# Reading an antibody interface with DR_0483

The starting design is an antibody Fv modelled against UPF0225 protein DR_0483 from Deinococcus radiodurans. All structures and binding effects here are computed predictions, not measurements.

Target sequence: MSRPTGPQFWPPFKPCPCGSGRSYAACCQPFHTGERDAPTPEALMRSRYAAYALADADYVRRTWHPDTVPAELDLNDGVKYTGLRIHRAEGDEVEFTASMKGPDGQPHNMRERSRFVQLDGRWVYLDAAE

Starting design: VH: EVQLVESGAEVKKPGSSVKVSCKASGYTSGNARIHWVRQAPGQGLEWMGGIILYYGKTYYAQKFQGRVTITADESTSTAYMELSSLRSEDTAVYYCARQEKVFLPLKVVWGQGTTVTVSS VL: QSALTQPASVSGSLGQSVTISCTGTSSYNIEDNKVSWYQQHPGKAPNLMIYETFRPSGVSNRFSGSKSGNTASLTISGLQAEDEADYYCSSSEGGKTTVFGGGTKLTVL

A model of the two together, with the target as the first chain:
Amino acid sequence: MSRPTGPQFWPPFKPCPCGSGRSYAACCQPFHTGERDAPTPEALMRSRYAAYALADADYVRRTWHPDTVPAELDLNDGVKYTGLRIHRAEGDEVEFTASMKGPDGQPHNMRERSRFVQLDGRWVYLDAAE
Amino acid sequence: EVQLVESGAEVKKPGSSVKVSCKASGYTSGNARIHWVRQAPGQGLEWMGGIILYYGKTYYAQKFQGRVTITADESTSTAYMELSSLRSEDTAVYYCARQEKVFLPLKVVWGQGTTVTVSS
Amino acid sequence: QSALTQPASVSGSLGQSVTISCTGTSSYNIEDNKVSWYQQHPGKAPNLMIYETFRPSGVSNRFSGSKSGNTASLTISGLQAEDEADYYCSSSEGGKTTVFGGGTKLTVL
Repeated sequence: MSRPTGPQFWPPFKPCPCGSGRSYAACCQPFHTGERDAPTPEALMRSRYAAYALADADYVRRTWHPDTVPAELDLNDGVKYTGLRIHRAEGDEVEFTASMKGPDGQPHNMRERSRFVQLDGRWVYLDAAE
Repeated sequence: EVQLVESGAEVKKPGSSVKVSCKASGYTSGNARIHWVRQAPGQGLEWMGGIILYYGKTYYAQKFQGRVTITADESTSTAYMELSSLRSEDTAVYYCARQEKVFLPLKVVWGQGTTVTVSS
Repeated sequence: QSALTQPASVSGSLGQSVTISCTGTSSYNIEDNKVSWYQQHPGKAPNLMIYETFRPSGVSNRFSGSKSGNTASLTISGLQAEDEADYYCSSSEGGKTTVFGGGTKLTVL
């Protein structure tokens, strides 16, 4: 069964997919709906992780720097997002480990140190520092 | 789907230079890393250097520092590796590899390889 | 000489498992580096099999990677004839430079 093409519904009262321990309504949902912009690189990283988990490609793309955004972004790739751990968030960088399961059910961890910049007063993802 | 096509085989004399091109076809982002890797006959893979396309930032293996120049032309989606002061031990297949800098999925695409023969 | 040591060859019988090691040196510790594994058949370009523990789409789940201290390992279970190839580890420090191991020839008996 393929994933839907739009974002998956997530009840606002459920824990946020970003793993903050807050409800979706209190954490990432206001950023996804456009009610507010993420105020920090950490908040943006959490909201982007939640968007990957919910297959919200539009949010992922609009929070990506236009010079670095991939032309195609397919979030119907069978990857399931199982956890996020933030190691450091300082200045314009966030280092984290994303946990996931591939379409074969195998667990994977991916660590990245992500860079962020402000563009027209909004934080956007630039790239991986490493 | 991205494919990398390298320039054709070269036969060079010692002391000369070679410049190998690596053209990306298909759809690409502006934020990838191009690696150059060579393989002498019967030998293993040897990383020579790379360039981060967005920044134009290059890194070189210490062994090749001073002899290798890596460049890119974004208007033609082509990366270049130039190796100077050629000697017979530089005879090898030269590969380019493109590593996309996306969160997931990770993609690494390789060119077909360019044979460079250095002989007198 | 590579800063990553791999055995020159390993062998295993059809259906069995093999493990290929990749060890840094005292001066090149890989514990905090990103380690990848590549498969190369004769006359072909290398193919990425494992990035850290991530398996790219299209790679058989018989391939898995792990790392403990200064040693990374590639395990291939359920050996098949097409697994006969050369295998290389690579280590990337800080996302700047990369080093390949010397390679391991896998023979399937």

Antibody residues are labelled heavy or light and numbered sequentially along each chain. In CDR-H3, heavy Phe103 rests against target Tyr52, Phe96 and Ala98. Heavy Tyr55 and Lys101 meet a charged patch around target Arg115 and Asp127, while heavy Tyr27 covers target Ala71. The light chain lies along target His108, Met110 and Arg111. This design is the first running best.

## Round 1

Heavy tyrosine 55 changes to histidine. The tyrosine lies against target Arg115 and Asp127 and hydrogen bonds to both.

Introduce this change and what you get is a decline in predicted binding, so the tyrosine stays. The histidine cannot be placed reliably, but its shorter side chain may fall short of those partners.

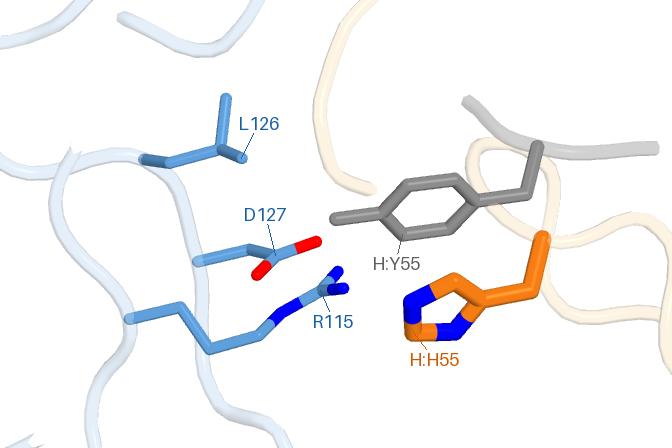
Heavy tyrosine 55 (gray) to histidine (orange), with target Arg115, Leu126 and Asp127 in blue. The close-ups each come from a single predicted structure, whose polar contacts are dashed; only those that persist from model to model count as bonds in the text.

## Round 2

Light glycine 94, which grazes target Ala129 and Glu130, changes to arginine.

Our calculations indicate that this is roughly neutral toward complex formation, and it is not kept. Arginine could in principle pair with the glutamate, but no dependable structure shows it doing so.

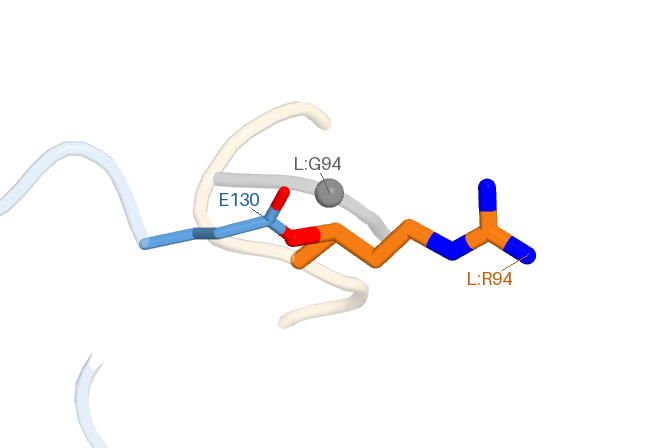
Light glycine 94 to arginine, beside target Glu130.

## Round 3

Heavy lysine 101 changes to isoleucine, light phenylalanine 54 to glutamine and light arginine 55 to asparagine. The lysine forms a salt bridge with target Asp127, bonds to the backbone of target Ala128 and sits near positive target Arg115. The phenylalanine meets target His108 through packing and a backbone hydrogen bond, and the arginine pairs with target Asp104.

Together, these changes decrease predicted affinity and are dropped. The new geometry is uncertain, and this round alone cannot assign blame.

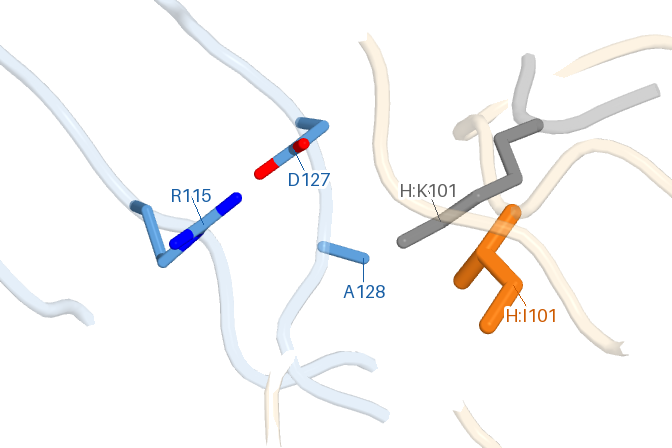
Heavy lysine 101 to isoleucine, with target Arg115, Asp127 and Ala128.

## Round 4

Heavy lysine 101 changes to isoleucine alone, removing the charge beside target Arg115, Asp127 and Ala128.

Make this change and you get a large improvement in predicted binding, and a new running best. Isoleucine only brushes target Asp127, while light Thr53 gains a hydrogen bond to target His108. In this setting, lysine's salt bridge may not repay the cost of shedding water near another positive charge. The result also implicates the light changes in round 3.

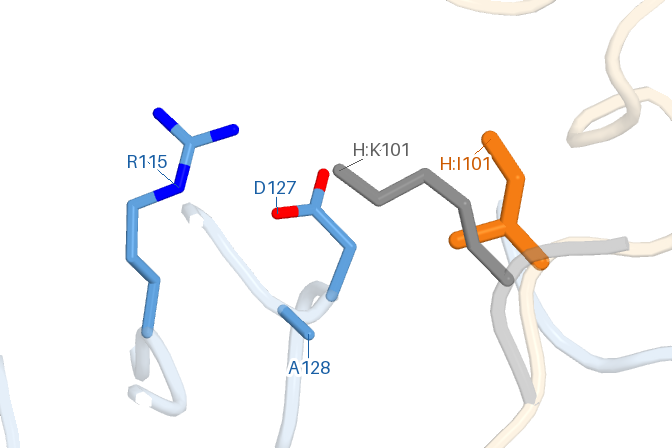
Heavy lysine 101 to isoleucine, near target Arg115, Asp127 and Ala128.

## Round 5

Heavy asparagine 31 changes to valine, heavy glutamate 100 to tyrosine and heavy phenylalanine 103 to tryptophan. The asparagine rests on target Thr68, the glutamate skims target Pro70, and the phenylalanine nestles among target Phe96, Ala98, Met100, Met110 and Glu112.

Calculations indicate that the set strongly disfavors complex formation, so the running best stands. No trustworthy arrangement emerges. Tryptophan may crowd the pocket, though its effect is not isolated.

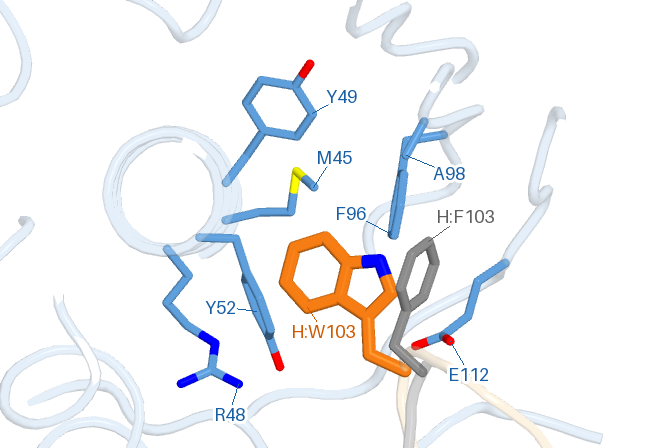
Heavy phenylalanine 103 to tryptophan, among target Tyr49, Tyr52, Phe96 and Ala98.

## Round 6

Heavy alanine 32 changes to serine, heavy glutamine 99 to glutamate and light threonine 97 to asparagine. None consistently touches the target.

These changes probably decrease modelled affinity and are set aside. The new residues make no lasting contact either. Elsewhere, heavy Lys57 and Tyr59 gain polar contacts with target Glu130, but heavy Phe103 loses target Met100 and Met110. The lost packing may outweigh the gains.

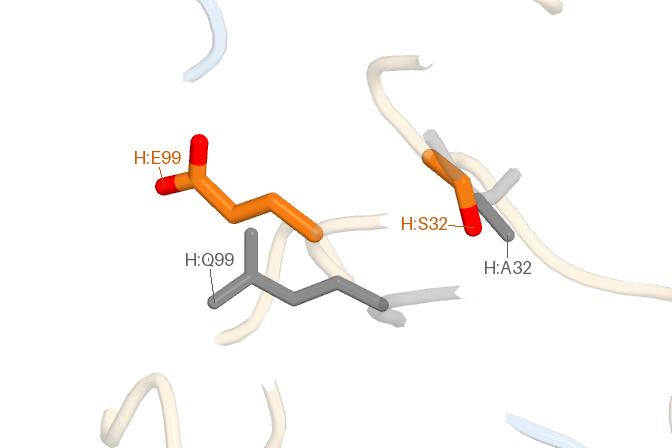
Heavy alanine 32 to serine and glutamine 99 to glutamate, with no target residue close enough to draw.

## Round 7

Heavy lysine 57 and heavy glutamine 99 both change to glutamate, and heavy valine 102 to isoleucine. Only the valine has steady partners, target Trp64 and Pro70.

Introduce these and predicted binding declines sharply, so none is kept. Isoleucine retains only target Trp64, heavy Tyr55 loses its bond to target Arg115, and heavy Phe103 again leaves the target methionines. Heavy Glu99, shared with round 6, may unsettle the loop, but neither round tests it alone.

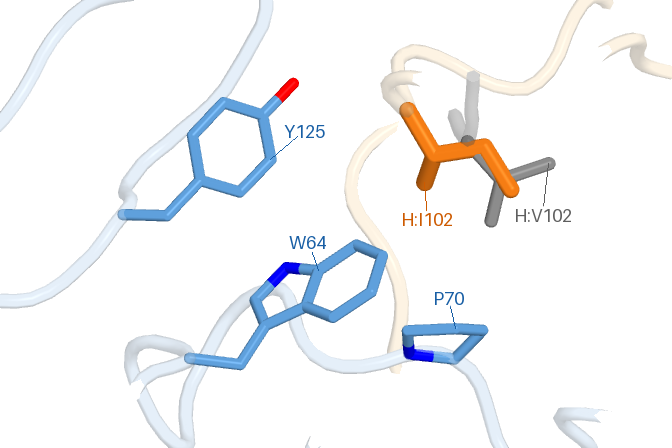
Heavy valine 102 to isoleucine, with target Trp64, Pro70 and Tyr125.

## Round 8

Heavy tyrosine 27, lying against target Ala71, changes to methionine.

Our calculations indicate that this favors complex formation, and it joins the running best. Methionine covers the same alanine, while heavy Tyr59 gains a hydrogen bond to target Glu130. A flexible side chain may let the antibody settle differently, but the local contact does not explain the gain.

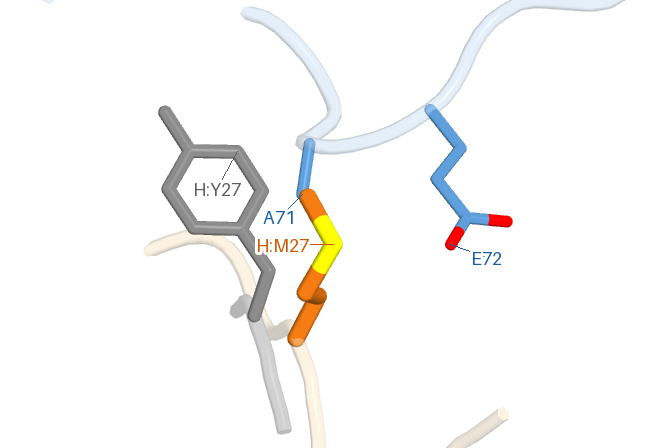
Heavy tyrosine 27 to methionine, beside target Ala71 and Glu72.

## Round 9

Heavy methionine 27 changes to isoleucine, heavy phenylalanine 103 to tryptophan and light tyrosine 51 to methionine. The old residues touch target Ala71, the pocket around target Phe96, and target Met110, respectively.

Within the binder, these changes greatly decrease predicted affinity and are discarded. Their contacts cannot be read with confidence. Tryptophan now features in two large losses, strengthening the suspicion of crowding without proving it.

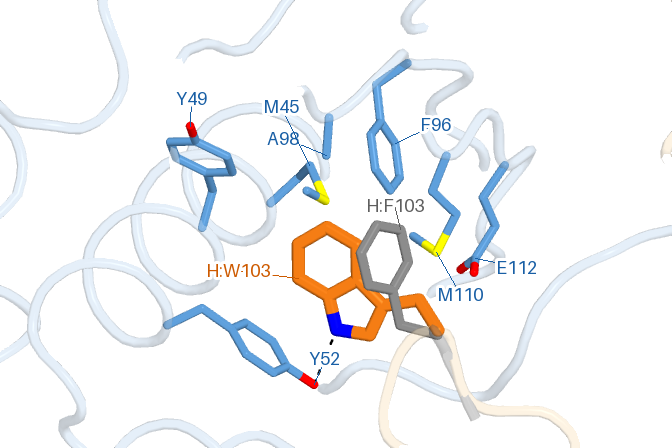
Heavy phenylalanine 103 to tryptophan, among target Tyr52, Phe96, Met110 and Glu112.

## Round 10

Heavy isoleucine 101 changes to lysine, heavy valine 102 to isoleucine and light glycine 95 to arginine. The old isoleucine rests on target Ala129, which the glycine just reaches, and the valine contacts target Trp64 and Pro70.

Make these changes and you get a steep decline in computed binding, leaving the running best unchanged. Yet the lysine pairs with target Glu112, the arginine pairs with target Asp127 and Glu130, and heavy Ile102 keeps valine's partners. Losses elsewhere may matter more: heavy Met27 leaves target Ala71, and heavy Asn31 loses its bond to target Asp127.

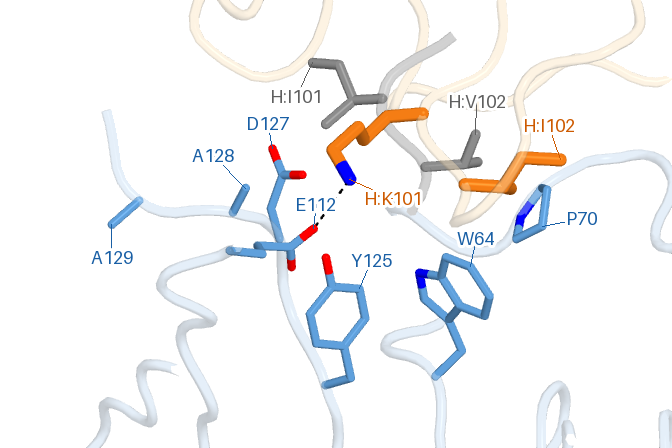
Heavy isoleucine 101 to lysine and valine 102 to isoleucine, with target Trp64, Pro70, Glu112 and Asp127.

## Round 11

Heavy valine 102 changes to isoleucine, heavy proline 105 to leucine and light glycine 95 to arginine. The valine touches target Trp64 and Pro70, the proline has no regular partner, and the glycine grazes target Ala129.

Calculations indicate that this combination favors complex formation, and all three carry forward. Heavy Ile102 rests on target Pro70, and heavy Leu105 brushes target Asp77, Val79 and Met100. Light Arg95 pairs with target Asp127 despite nearby target Arg115. Heavy Phe103 gains target Tyr49, Tyr52 and Tyr81.

Replacing rigid proline may help the loop seat that ring. However, this design also differs from round 10 at heavy position 101, so leucine cannot take sole credit.

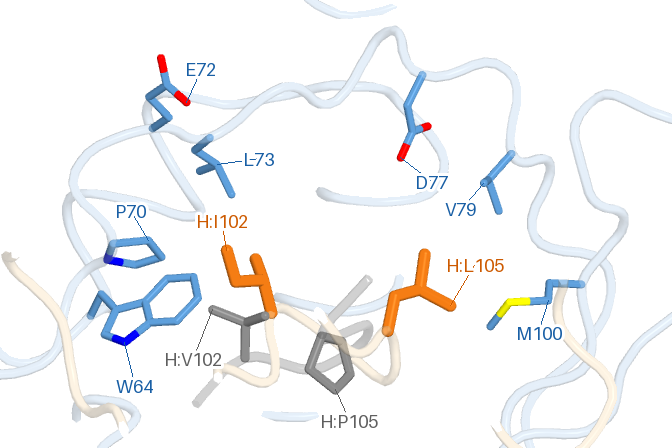
Heavy valine 102 to isoleucine and proline 105 to leucine, with target Trp64, Pro70, Val79 and Met100.

## Round 12

Light threonine 53 changes to histidine. The threonine hydrogen bonds to target His108 through both backbone and side chain.

This change greatly decreases predicted affinity, so threonine stays. Histidine still bonds to target His108 and leans against it, but the backbone bond disappears, and heavy Leu104 loses target Phe96 and Glu112. The larger side chain plausibly shifts the wider interface.

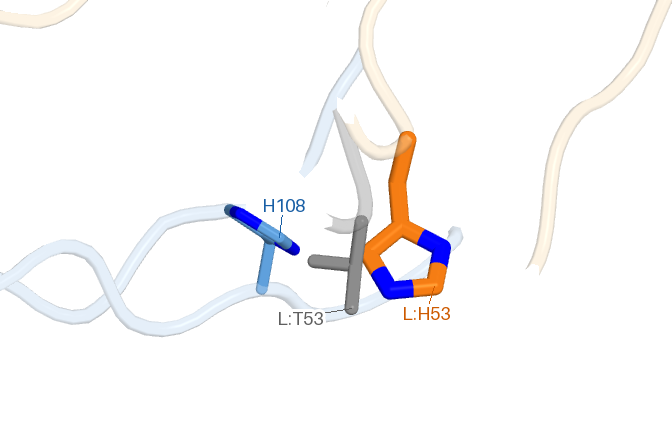
Light threonine 53 to histidine, beside target His108.

## Round 13

Heavy methionine 27 changes to tyrosine, heavy isoleucine 101 to lysine and light lysine 96 to arginine. The methionine covers target Ala71, the isoleucine now skims target Glu112, and the light lysine has no stable contact.

Introduce these and you get a slight improvement in predicted binding, enough to become the running best. Tyrosine keeps target Ala71, light Arg96 remains unengaged, and heavy Lys101 pairs with target Glu112 while touching target Ala128.

The lysine no longer crowds target Arg115, which may make it easier to accommodate. The same salt bridge appears in round 10, however, so the surrounding loop probably matters too.

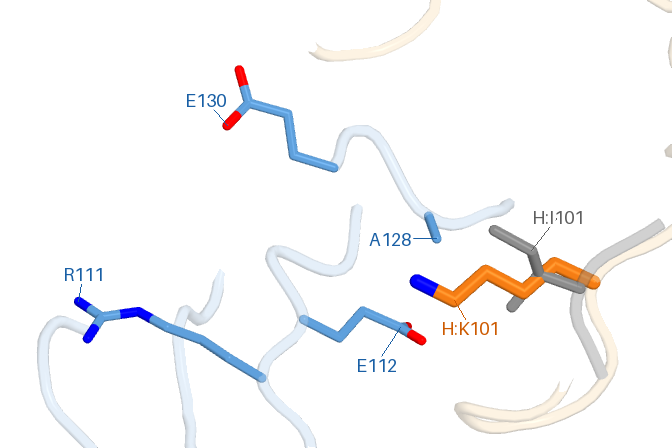
Heavy isoleucine 101 to lysine, with target Arg111, Glu112, Ala128 and Glu130.

## Round 14

Light tyrosine 28 changes to aspartate, light isoleucine 30 to leucine and light proline 56 to alanine. None holds a steady contact with the target.

Our calculations indicate that the set strongly disfavors complex formation, and it is dropped. The replacements also lack steady contacts, yet the antibody docks differently. These positions may support the shape of the binding loops.

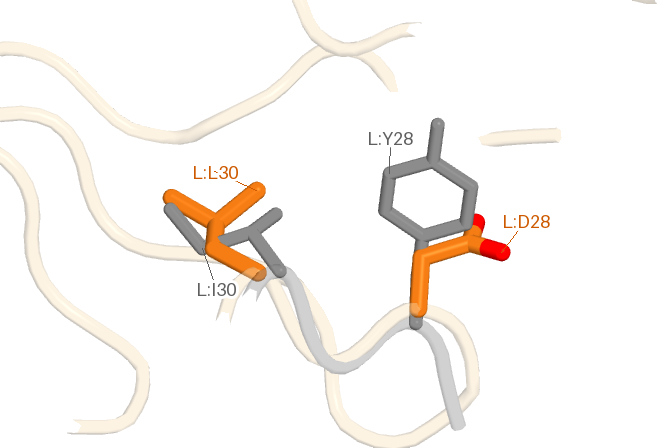
Light tyrosine 28 to aspartate and isoleucine 30 to leucine, with the old binder overlaid on the new pose and no target residue near enough to draw.

## Round 15

Heavy leucine 104 changes to methionine, light phenylalanine 54 to serine and light arginine 95 to tryptophan. The leucine lies against target Phe96, Met110 and Glu112, the phenylalanine against target Val79 and His108, and the arginine pairs with target Asp127.

These changes greatly decrease expected affinity and are not kept. No reliable placement results, but giving up both aromatic packing and a salt bridge is a plausible cause.

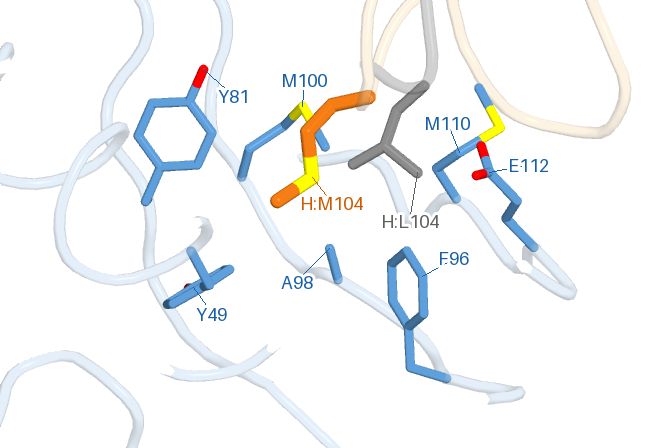
Heavy leucine 104 to methionine, among target Phe96, Met100, Met110 and Glu112.

## Round 16

Light threonine 53, hydrogen bonded to target His108, changes to phenylalanine.

Make this change and you get a large decline in predicted binding, so threonine remains. The antibody repositions, with the ring against target Val79, Met100, Gly102, Pro103 and His108, and the hydrogen bond gone. Since histidine keeps a bond and also fares badly, bulk is the likelier shared problem.

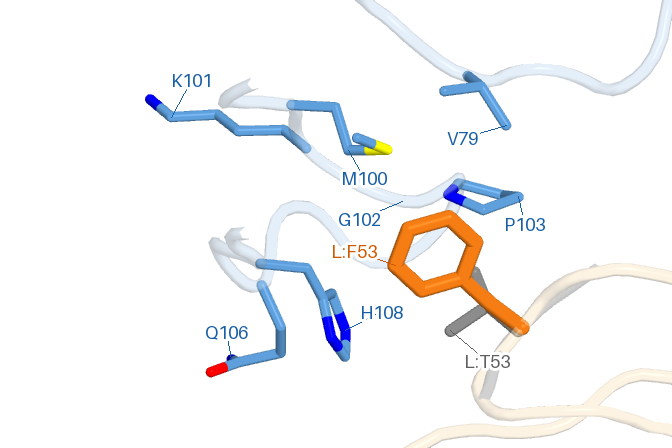
Light threonine 53 to phenylalanine, with the old binder overlaid on the new pose near target Val79, Met100, Pro103 and His108.

## What the target wants

The best design overall comes from round 13 and is predicted to bind far better than the start, with a confidently modelled interface. Its net changes are heavy valine 102 to isoleucine, heavy proline 105 to leucine, light glycine 95 to arginine and light lysine 96 to arginine.

Final design: VH: EVQLVESGAEVKKPGSSVKVSCKASGYTSGNARIHWVRQAPGQGLEWMGGIILYYGKTYYAQKFQGRVTITADESTSTAYMELSSLRSEDTAVYYCARQEKIFLLLKVVWGQGTTVTVSS VL: QSALTQPASVSGSLGQSVTISCTGTSSYNIEDNKVSWYQQHPGKAPNLMIYETFRPSGVSNRFSGSKSGNTASLTISGLQAEDEADYYCSSSEGRRTTVFGGGTKLTVL

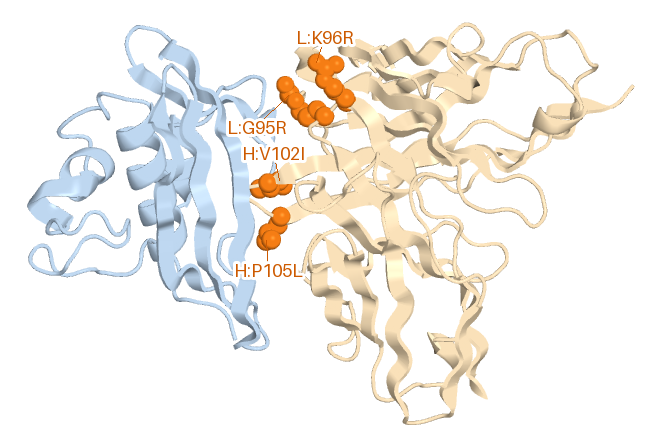
The final complex, with the target pale blue, the binder pale orange and side chains that differ from the start as orange spheres.

The predictions favor a hydrophobic CDR-H3: heavy Ile102 on target Pro70, heavy Phe103 among target Tyr52, Tyr81 and Phe96, and heavy Leu104 against target Phe96 and Met110, with heavy Leu105 alongside. At heavy position 27, either tyrosine or methionine can cover target Ala71.

Around this core, they favor heavy Tyr55 bonding to target Arg115 and Asp127, and small, polar light Thr53 beside target His108. The preferred design also has aromatic light Phe54 on that histidine, with light Arg55 and Arg95 pairing with target Asp104 and Asp127, respectively. Heavy position 101 depends on context: isoleucine is strongly favored in the starting loop, while lysine is accommodated in the final one.

The predictions argue against rings at light position 53 and histidine at heavy position 55. More tentatively, because the changes come in groups, they discourage tryptophan at heavy position 103, glutamate at heavy position 99, disturbing the light loops' supporting residues, and gaining salt bridges at the expense of existing packing.